# Fitting a minibinder to the helices and loops of ZraP

How does a small protein hold on to a surface where positive charge and grease lie side by side? This site on ZraP, a signaling pathway modulator from Salmonella typhimurium, sets arginines among aliphatic and aromatic side chains, next to glycine-rich loops. A binder has to cover the nonpolar patches while leaving the charges with partners or water.

Here is the target: GHHWGNNDGMWQQGGSPLTTEQQATAQKIYDDYYTQTSALRQQLISKRYEYNALLTASSPDTAKINAVAKEMESLGQKLDEQRVKRDVAMAQAGIPRGAGMGYGGCGGYGGGYHRGGGHMGMGNW

And here is our starting minibinder, 91 residues long: MTLEEILSRMLVAYDALVTGDPNVDLELALNGPSKVSAEELRERLKIARALGEEGVPEENRADYREARRRVGELLAANGFTWEDVDRFVDQ

Structure prediction before any mutation:
Amino acid sequence: GHHWGNNDGMWQQGGSPLTTEQQATAQKIYDDYYTQTSALRQQLISKRYEYNALLTASSPDTAKINAVAKEMESLGQKLDEQRVKRDVAMAQAGIPRGAGMGYGGCGGYGGGYHRGGGHMGMGNW
Amino acid sequence: MTLEEILSRMLVAYDALVTGDPNVDLELALNGPSKVSAEELRERLKIARALGEEGVPEENRADYREARRRVGELLAANGFTWEDVDRFVDQ
């Protein structure tokens, strides 16, 4: 099931549901990660936005694009270090990998047609 | 839930997906507390909206669409629409 706030423990992934203690521990580990990485994530997102804008310019500035790409790579490496720390903490707490992600991790994309959305600055979420 | 509470949780999930996290747990992201001022929330959501799905790494796009679907259900359950989100963000 995909219901929010449902506490039936149906985040099953081929194993037992998390205990209440495991769930609380997992939540704290992820909350700490989000707190510790807030600035890094914001910086990386801003750089991705800048990168995309530079790529869509009518006369792209190659030197600037490359500089921004290097900044994105550096920020990404710092984030990956924190993600490994998070994932190690989860493993050390005995929390099974994927226990809170009961859906297929691979995209459900079949072959075929990619449809362009209504992306025209009209609040396309 | 209030609209701001829903959107704060959405921002956490979107940030993780946009930044390429291979191990996003959508339940933990959307149930975690987020204490971001309304002004910061609007600023960050404007960027997320402008990036759109195209700004999400390809490997995370399926998870992005699922997060959007879950947020849509949460909005509807609390009497909100995506137009309400746009109105909030554009203040």

Nothing here has been assayed; structures and effects on binding are all model predictions.

At the outset, binder Asp15 pairs with target Arg41, and binder Asp21 with target Arg83 and Arg86. Binder Leu28 rests against target Tyr30, while several binder helices surround the target's terminal Trp125. In each round, a script makes one or more mutations in the working design, the best binder so far.

## The loops flanking helix 2 and the target's tail

Round 1 changes Asp25 to Asn and Pro33 to Leu, and the pair is predicted to stabilize the complex. Asp25 lay against target Tyr30 and Met101; as the binder repositions, Asn25 hydrogen-bonds to the backbone of target Ala99. Leu33 only grazes target Asp31, where proline sat closer. An amide can donate a hydrogen bond where a carboxylate cannot, which may help, but we cannot divide the credit. Both mutations are carried forward.

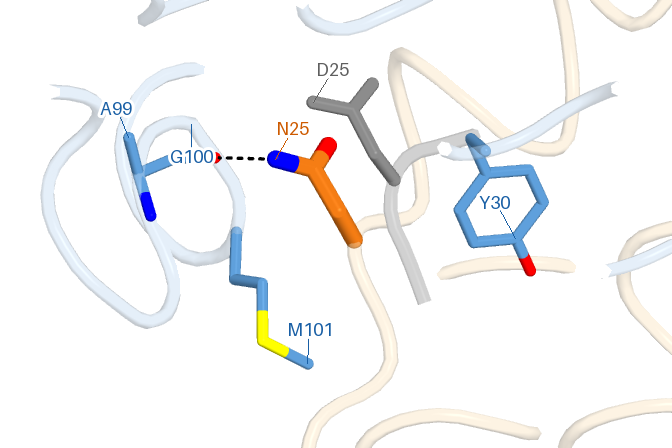
Asp25 to Asn, with the old side chain gray, the new one orange, and target Tyr30, Ala99, Gly100 and Met101 blue. In every panel, a dashed line is a polar contact in that particular model; the text counts only contacts that most of the models share.

In round 2, Leu33 to Pro comes with Trp82 to Leu, and the design ranks lower. Position 33 hardly reaches target Asp31 either way. Trp82 leaned on target Trp125, whereas Leu82 meets target Met122, and binder Asp86 loses its hydrogen bond to Trp125. A looser hold on that indole is a plausible cost, though the proline may contribute.

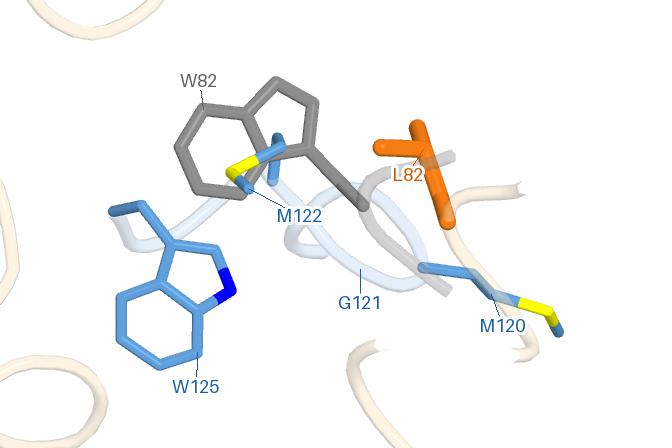
Trp82 to Leu, beside target Met120, Gly121, Met122 and Trp125.

## Around target Tyr34

Round 3, Gly32 to Leu, is predicted to be tolerated, without gain. Glycine skimmed target Gln27 and Asp31, while leucine reaches target Tyr34. But the binder moves and its Val12 leaves that same ring, so one contact may simply replace another. We keep glycine.

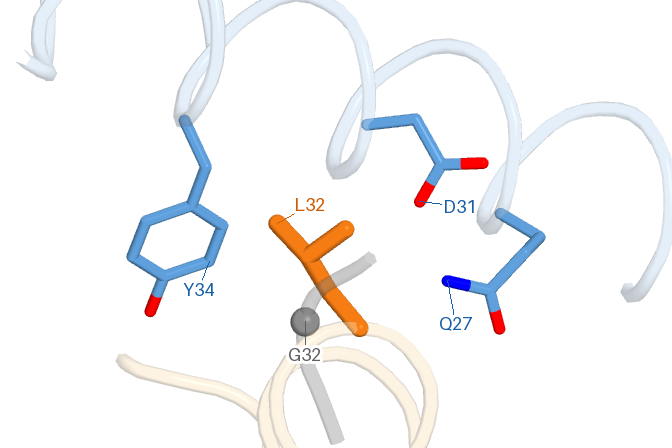
Gly32 to Leu, near target Gln27, Asp31 and Tyr34.

With Ala29 to Ile in round 4, the ranking stays about level. The larger side chain trades target Tyr30 for Tyr34, and in the adjusted complex binder Thr19 parts from target Ile45. Gains and losses appear to cancel, and alanine stays.

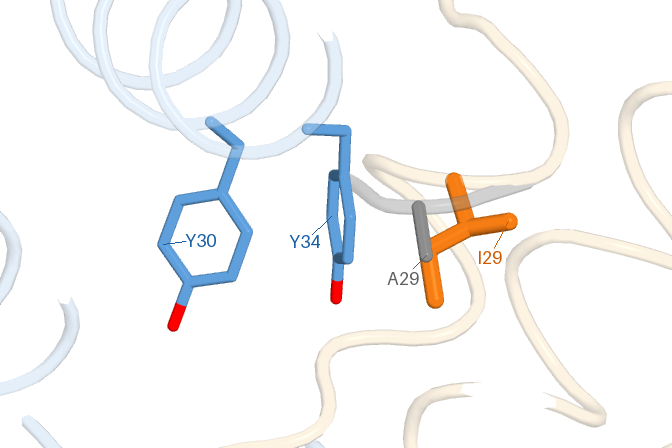
Ala29 to Ile, with target Tyr30 and Tyr34.

## Helices 4 and 5 against the target's loops

Round 5 takes Arg69 to Gln, which is expected to give a weaker binder. Arginine had no lasting partner, and glutamine merely brushes target Cys106 through Gly108. Elsewhere, binder Asn23 and Asn25 gain loop contacts, while the backbone of binder Val18 loses its hydrogen bond to target Arg48. These contacts offer no clear explanation.

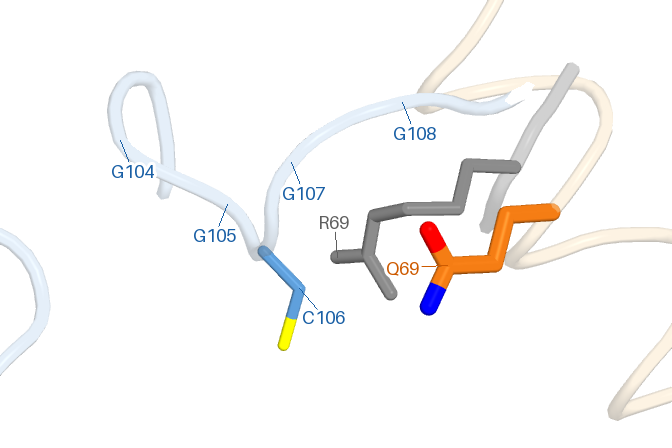
Arg69 to Gln, beside the target stretch from Gly104 to Gly108.

Round 6 combines Val18 to Ala, Arg70 to Leu and Asp86 to Leu, and scores above the working design. Ala18 gives up target Ile45 but retains the backbone hydrogen bond to target Arg48. Position 70 loses its bond to the backbone of target Met101 and just skims Tyr103. Leu86 lies against target Trp125, where aspartate made a hydrogen bond, and binder Ile47 gains contact with target Tyr49. Better nonpolar cover may help, although no mutation is isolated. All three join the working design.

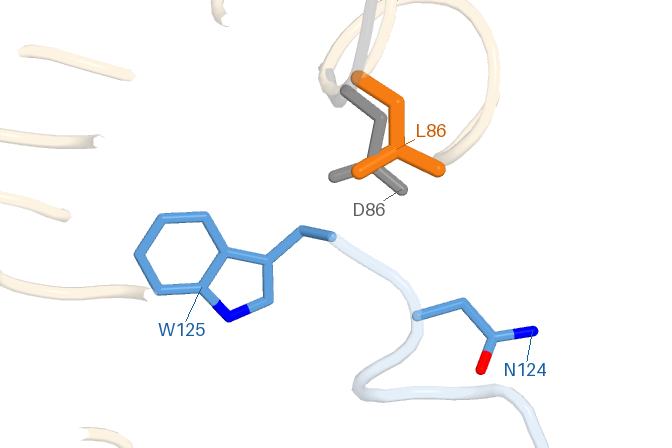
Asp86 to Leu near target Asn124 and Trp125, with the old binder superimposed on the new pose.

## The target's arginine-bearing helices

Round 7 brings Asp21 to Glu, Gly32 to Leu and Leu70 to Arg, a set predicted to be severely damaging. Glu21 keeps the salt bridges to target Arg83 and Arg86 and adds a hydrogen bond to target Tyr33. Leu32 settles on target Asp31 and Tyr34, and Arg70 on target Trp4. Yet the binder is displaced: its Asp15 loses the salt bridge to target Arg41, and its Thr19 loses target Leu79 and a hydrogen bond to Arg83. Those losses plausibly outweigh the local gains.

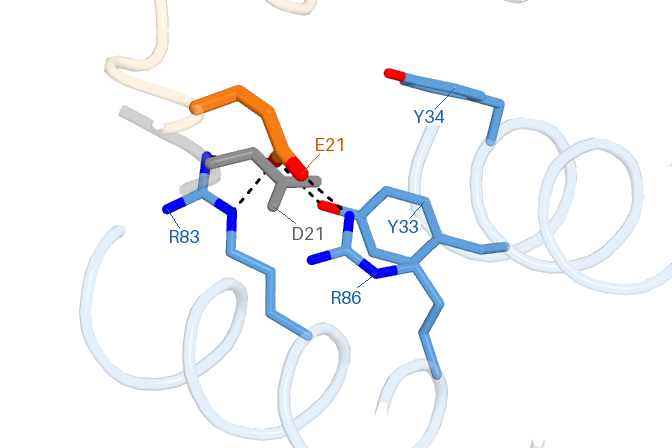
Asp21 to Glu, among target Tyr33, Tyr34, Arg83 and Arg86.

Gly32 to Leu and Leu86 to Asp, in round 8, leave predicted stability about unchanged. Leu32 again covers target Asp31 and Tyr34 as binder Val12 leaves the ring. Asp86 exchanges nonpolar contact with target Trp125 for a hydrogen bond, which cautions against crediting round 6 to Leu86 alone. Neither mutation is kept.

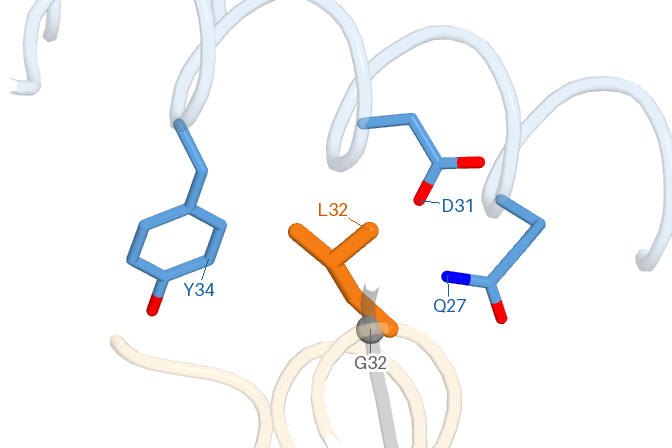
Gly32 to Leu, shown with target Gln27, Asp31 and Tyr34.

Round 9 tries Ala18 to Tyr, Ile47 to Asp and Trp82 to Glu; together they are predicted to destabilize the complex. Tyr18 reaches target Ile45, but Asp47 nearly loses target Tyr49, which isoleucine covered. Glu82 still meets target Trp125 and adds Met122 and the Gly123 backbone. Carboxylates are costly to strip of water, so placing them beside aromatic rings may be the trouble, though the binder also moves.

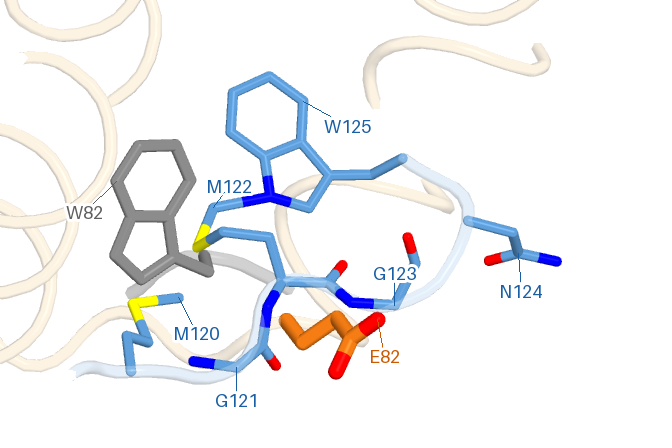
Trp82 to Glu, along the target's tail from Met120 to Trp125.

Round 10 changes Asp15 to Glu, and this is predicted to be advantageous. The salt bridge to target Arg41 persists, and the longer side chain now also lies against target Ile45, as do binder Ile47 and Leu51. The extra methylene seems to let one residue serve both a charge and its hydrophobic neighbor. Glu15 enters the working design.

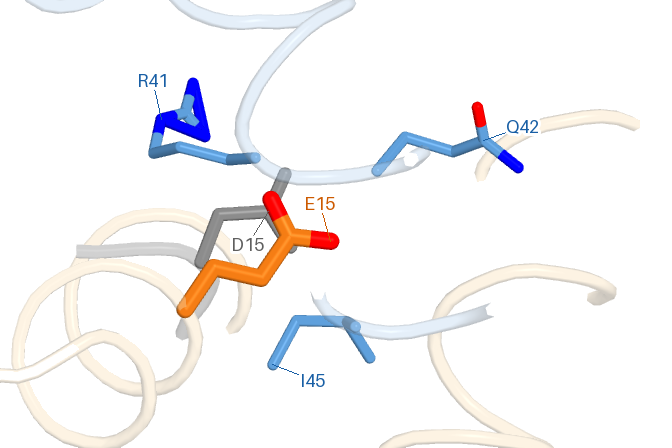
Asp15 to Glu, facing target Arg41, Gln42 and Ile45.

## The aromatic patches around target Tyr30 and Trp125

In round 11, Asp21 to Glu, Leu28 to Phe and Leu86 to Asp rank about even with the working design. Glu21 adds target Tyr33 to its arginine partners, Phe28 adds target Gly100 to leucine's contacts, and Asp86 hydrogen-bonds to target Trp125. Meanwhile binder Glu15 slips off target Ile45, perhaps offsetting the gains. None is adopted, but Glu21 need not bring the damage predicted in round 7.

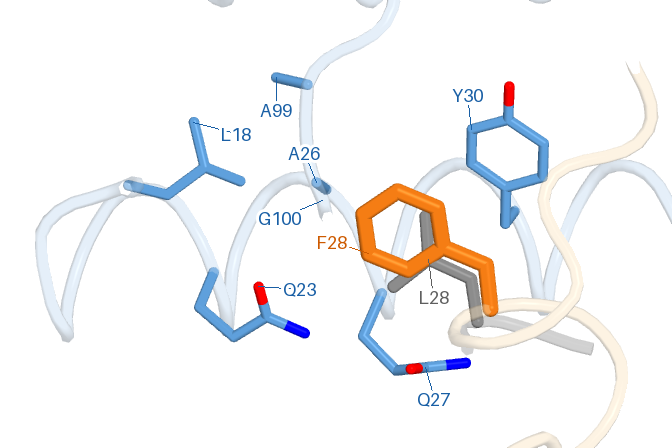
Leu28 to Phe, with target residues including Ala26, Gln27, Tyr30 and Gly100.

Leu45 to Ile, in round 12, is predicted to be neutral. Both isomers contact target Trp125, and as the complex adjusts, binder Tyr14 meets that ring while binder Val85 leaves it. Either aliphatic shape apparently serves, and leucine remains.

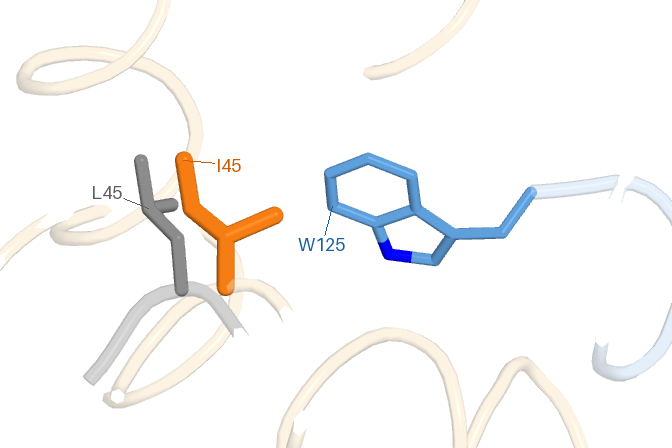
Leu45 to Ile, next to target Trp125.

Round 13 turns Leu70 to Met, with no clear change in rank. Leucine had no consistent partner, whereas methionine reaches target Trp11 and Tyr103. Contacts in this region vary from design to design, so they may be worth little. We stay with leucine.

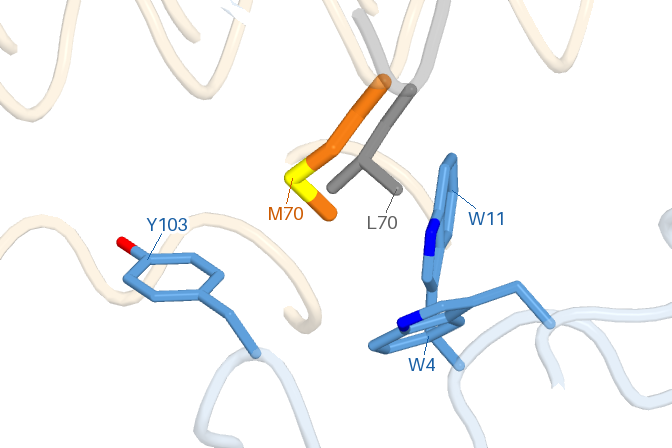
Leu70 to Met, near target Trp4, Trp11 and Tyr103.

Round 14 pairs Leu26 to Pro with Leu28 to Phe and scores below the working design. Position 26, previously unengaged, brushes target Tyr103, and Phe28 adds target Trp4 and Trp11 but loses the backbone hydrogen bond to target Gln27. Binder Asn25 and Ala29 also leave target Tyr30 and Tyr34, respectively. Since Phe28 was tolerated in round 11, we may suspect that proline distorts helix 2, though neither mutation is tested alone.

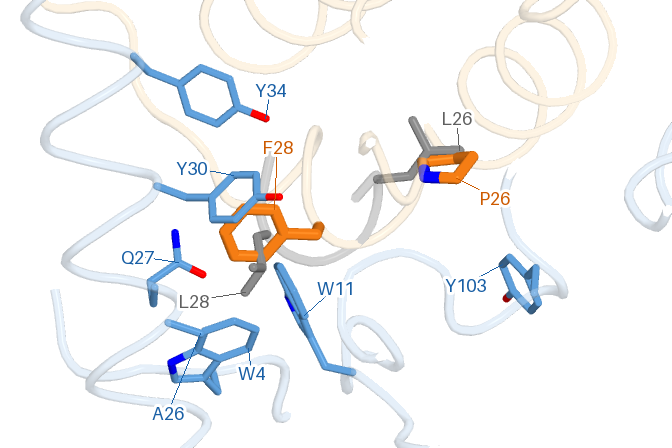
Leu28 to Phe and Leu26 to Pro near target Trp4, Trp11, Gln27, Tyr30 and Tyr103, with the old binder overlaid on the new pose.

Round 15 introduces Arg68 to Leu and Ala77 to Thr, and is expected to give a comparable binder. Leu68 loses arginine's hydrogen bond to the backbone of target Asn124 but still touches Trp125, suggesting that this bond is dispensable. Position 77 has no stable target contact either way. The working design stands.

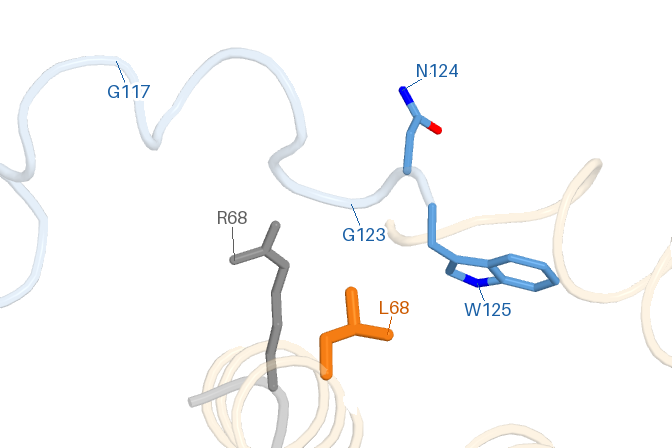
Arg68 to Leu, with target Gly117, Gly123, Asn124 and Trp125.

With Gly20 to Ile and Ala48 to Trp, round 16 ranks far lower. Ile20 gains a backbone hydrogen bond to target Arg83, which glycine only grazed. Trp48, like alanine, makes only glancing contact, and in the rearranged complex binder Met10 and Leu45 both lose target Trp125. Bulk at 48 may disturb that pocket, or the loop may need glycine's flexibility at 20; we cannot separate the two.

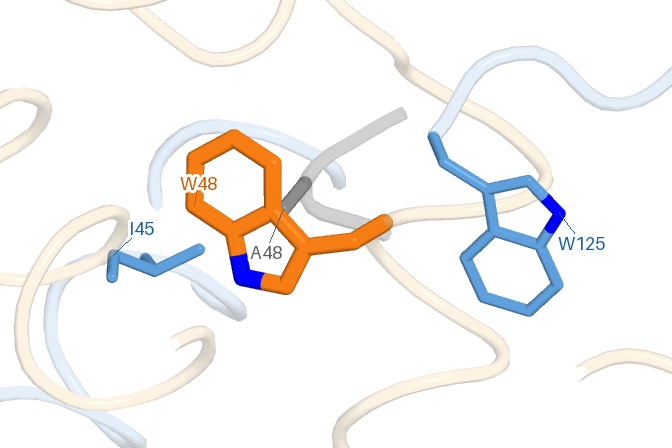
Ala48 to Trp, with target Ile45 and Trp125.

## Near target Asp31 and Tyr103

Round 17 makes Leu33 to Arg and Glu66 to Ile, which are predicted to be tolerated, without benefit. Arg33 turns a faint contact with target Asp31 into a salt bridge, and the previously unengaged position 66 meets target Tyr103. However, binder Glu15 leaves target Ile45 and binder Leu51 leaves target Tyr49, possibly cancelling the gains. Neither mutation is retained.

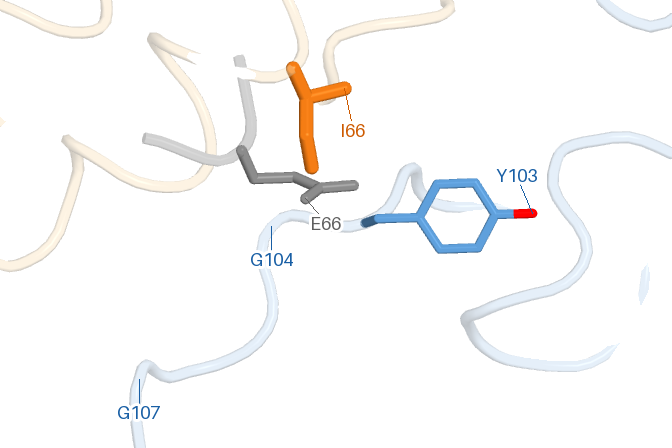
Glu66 to Ile, beside target Tyr103, Gly104 and Gly107.

## What ZraP wants from a binder

The best design comes from round 10 and ranks far above the start. It carries Glu15, Ala18, Asn25, Leu33, Leu70 and Leu86, and its interface is predicted with confidence.

Its sequence is: MTLEEILSRMLVAYEALATGDPNVNLELALNGLSKVSAEELRERLKIARALGEEGVPEENRADYREARRLVGELLAANGFTWEDVLRFVDQ

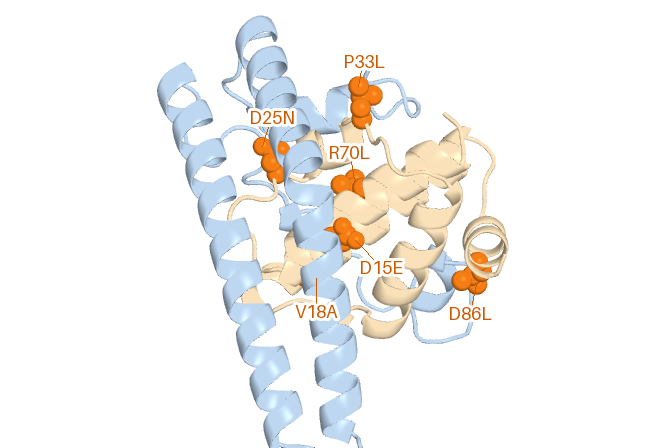
The whole final complex, with the target pale blue, the binder pale orange, and side chains that differ from the start as orange spheres.

Along the target's helices, the predictions favor acids opposite the arginines, with nonpolar cover alongside. The clearest preference is glutamate at binder position 15, spanning target Arg41 and Ile45. An acid at 21 pairs with target Arg83 and Arg86, while binder Thr19 bonds to Arg83 and nestles against target Leu44, Ile45 and Leu79. Binder Ile47 and Leu51 cover target Ile45 and Tyr49, and a hydrophobic residue at 28 covers target Tyr30.

At the tail, the predictions favor a largely hydrophobic pocket for target Trp125, lined by binder Met10, Leu45, Trp82, Val85, Leu86 and Val89. There is some latitude: isoleucine serves at 45 and, in the combinations tried, so does aspartate at 86.

The predictions disfavor designs with acids at 47 and 82, leucine at 82, proline at 26, or bulk at 20 and 48, although these all came in combinations. Glutamine at 69 is disfavored on its own, for no evident reason. Extra contacts with target Tyr34 or Tyr103 bring little predicted benefit, so weigh each new contact against what the rest of the binder gives up to make it.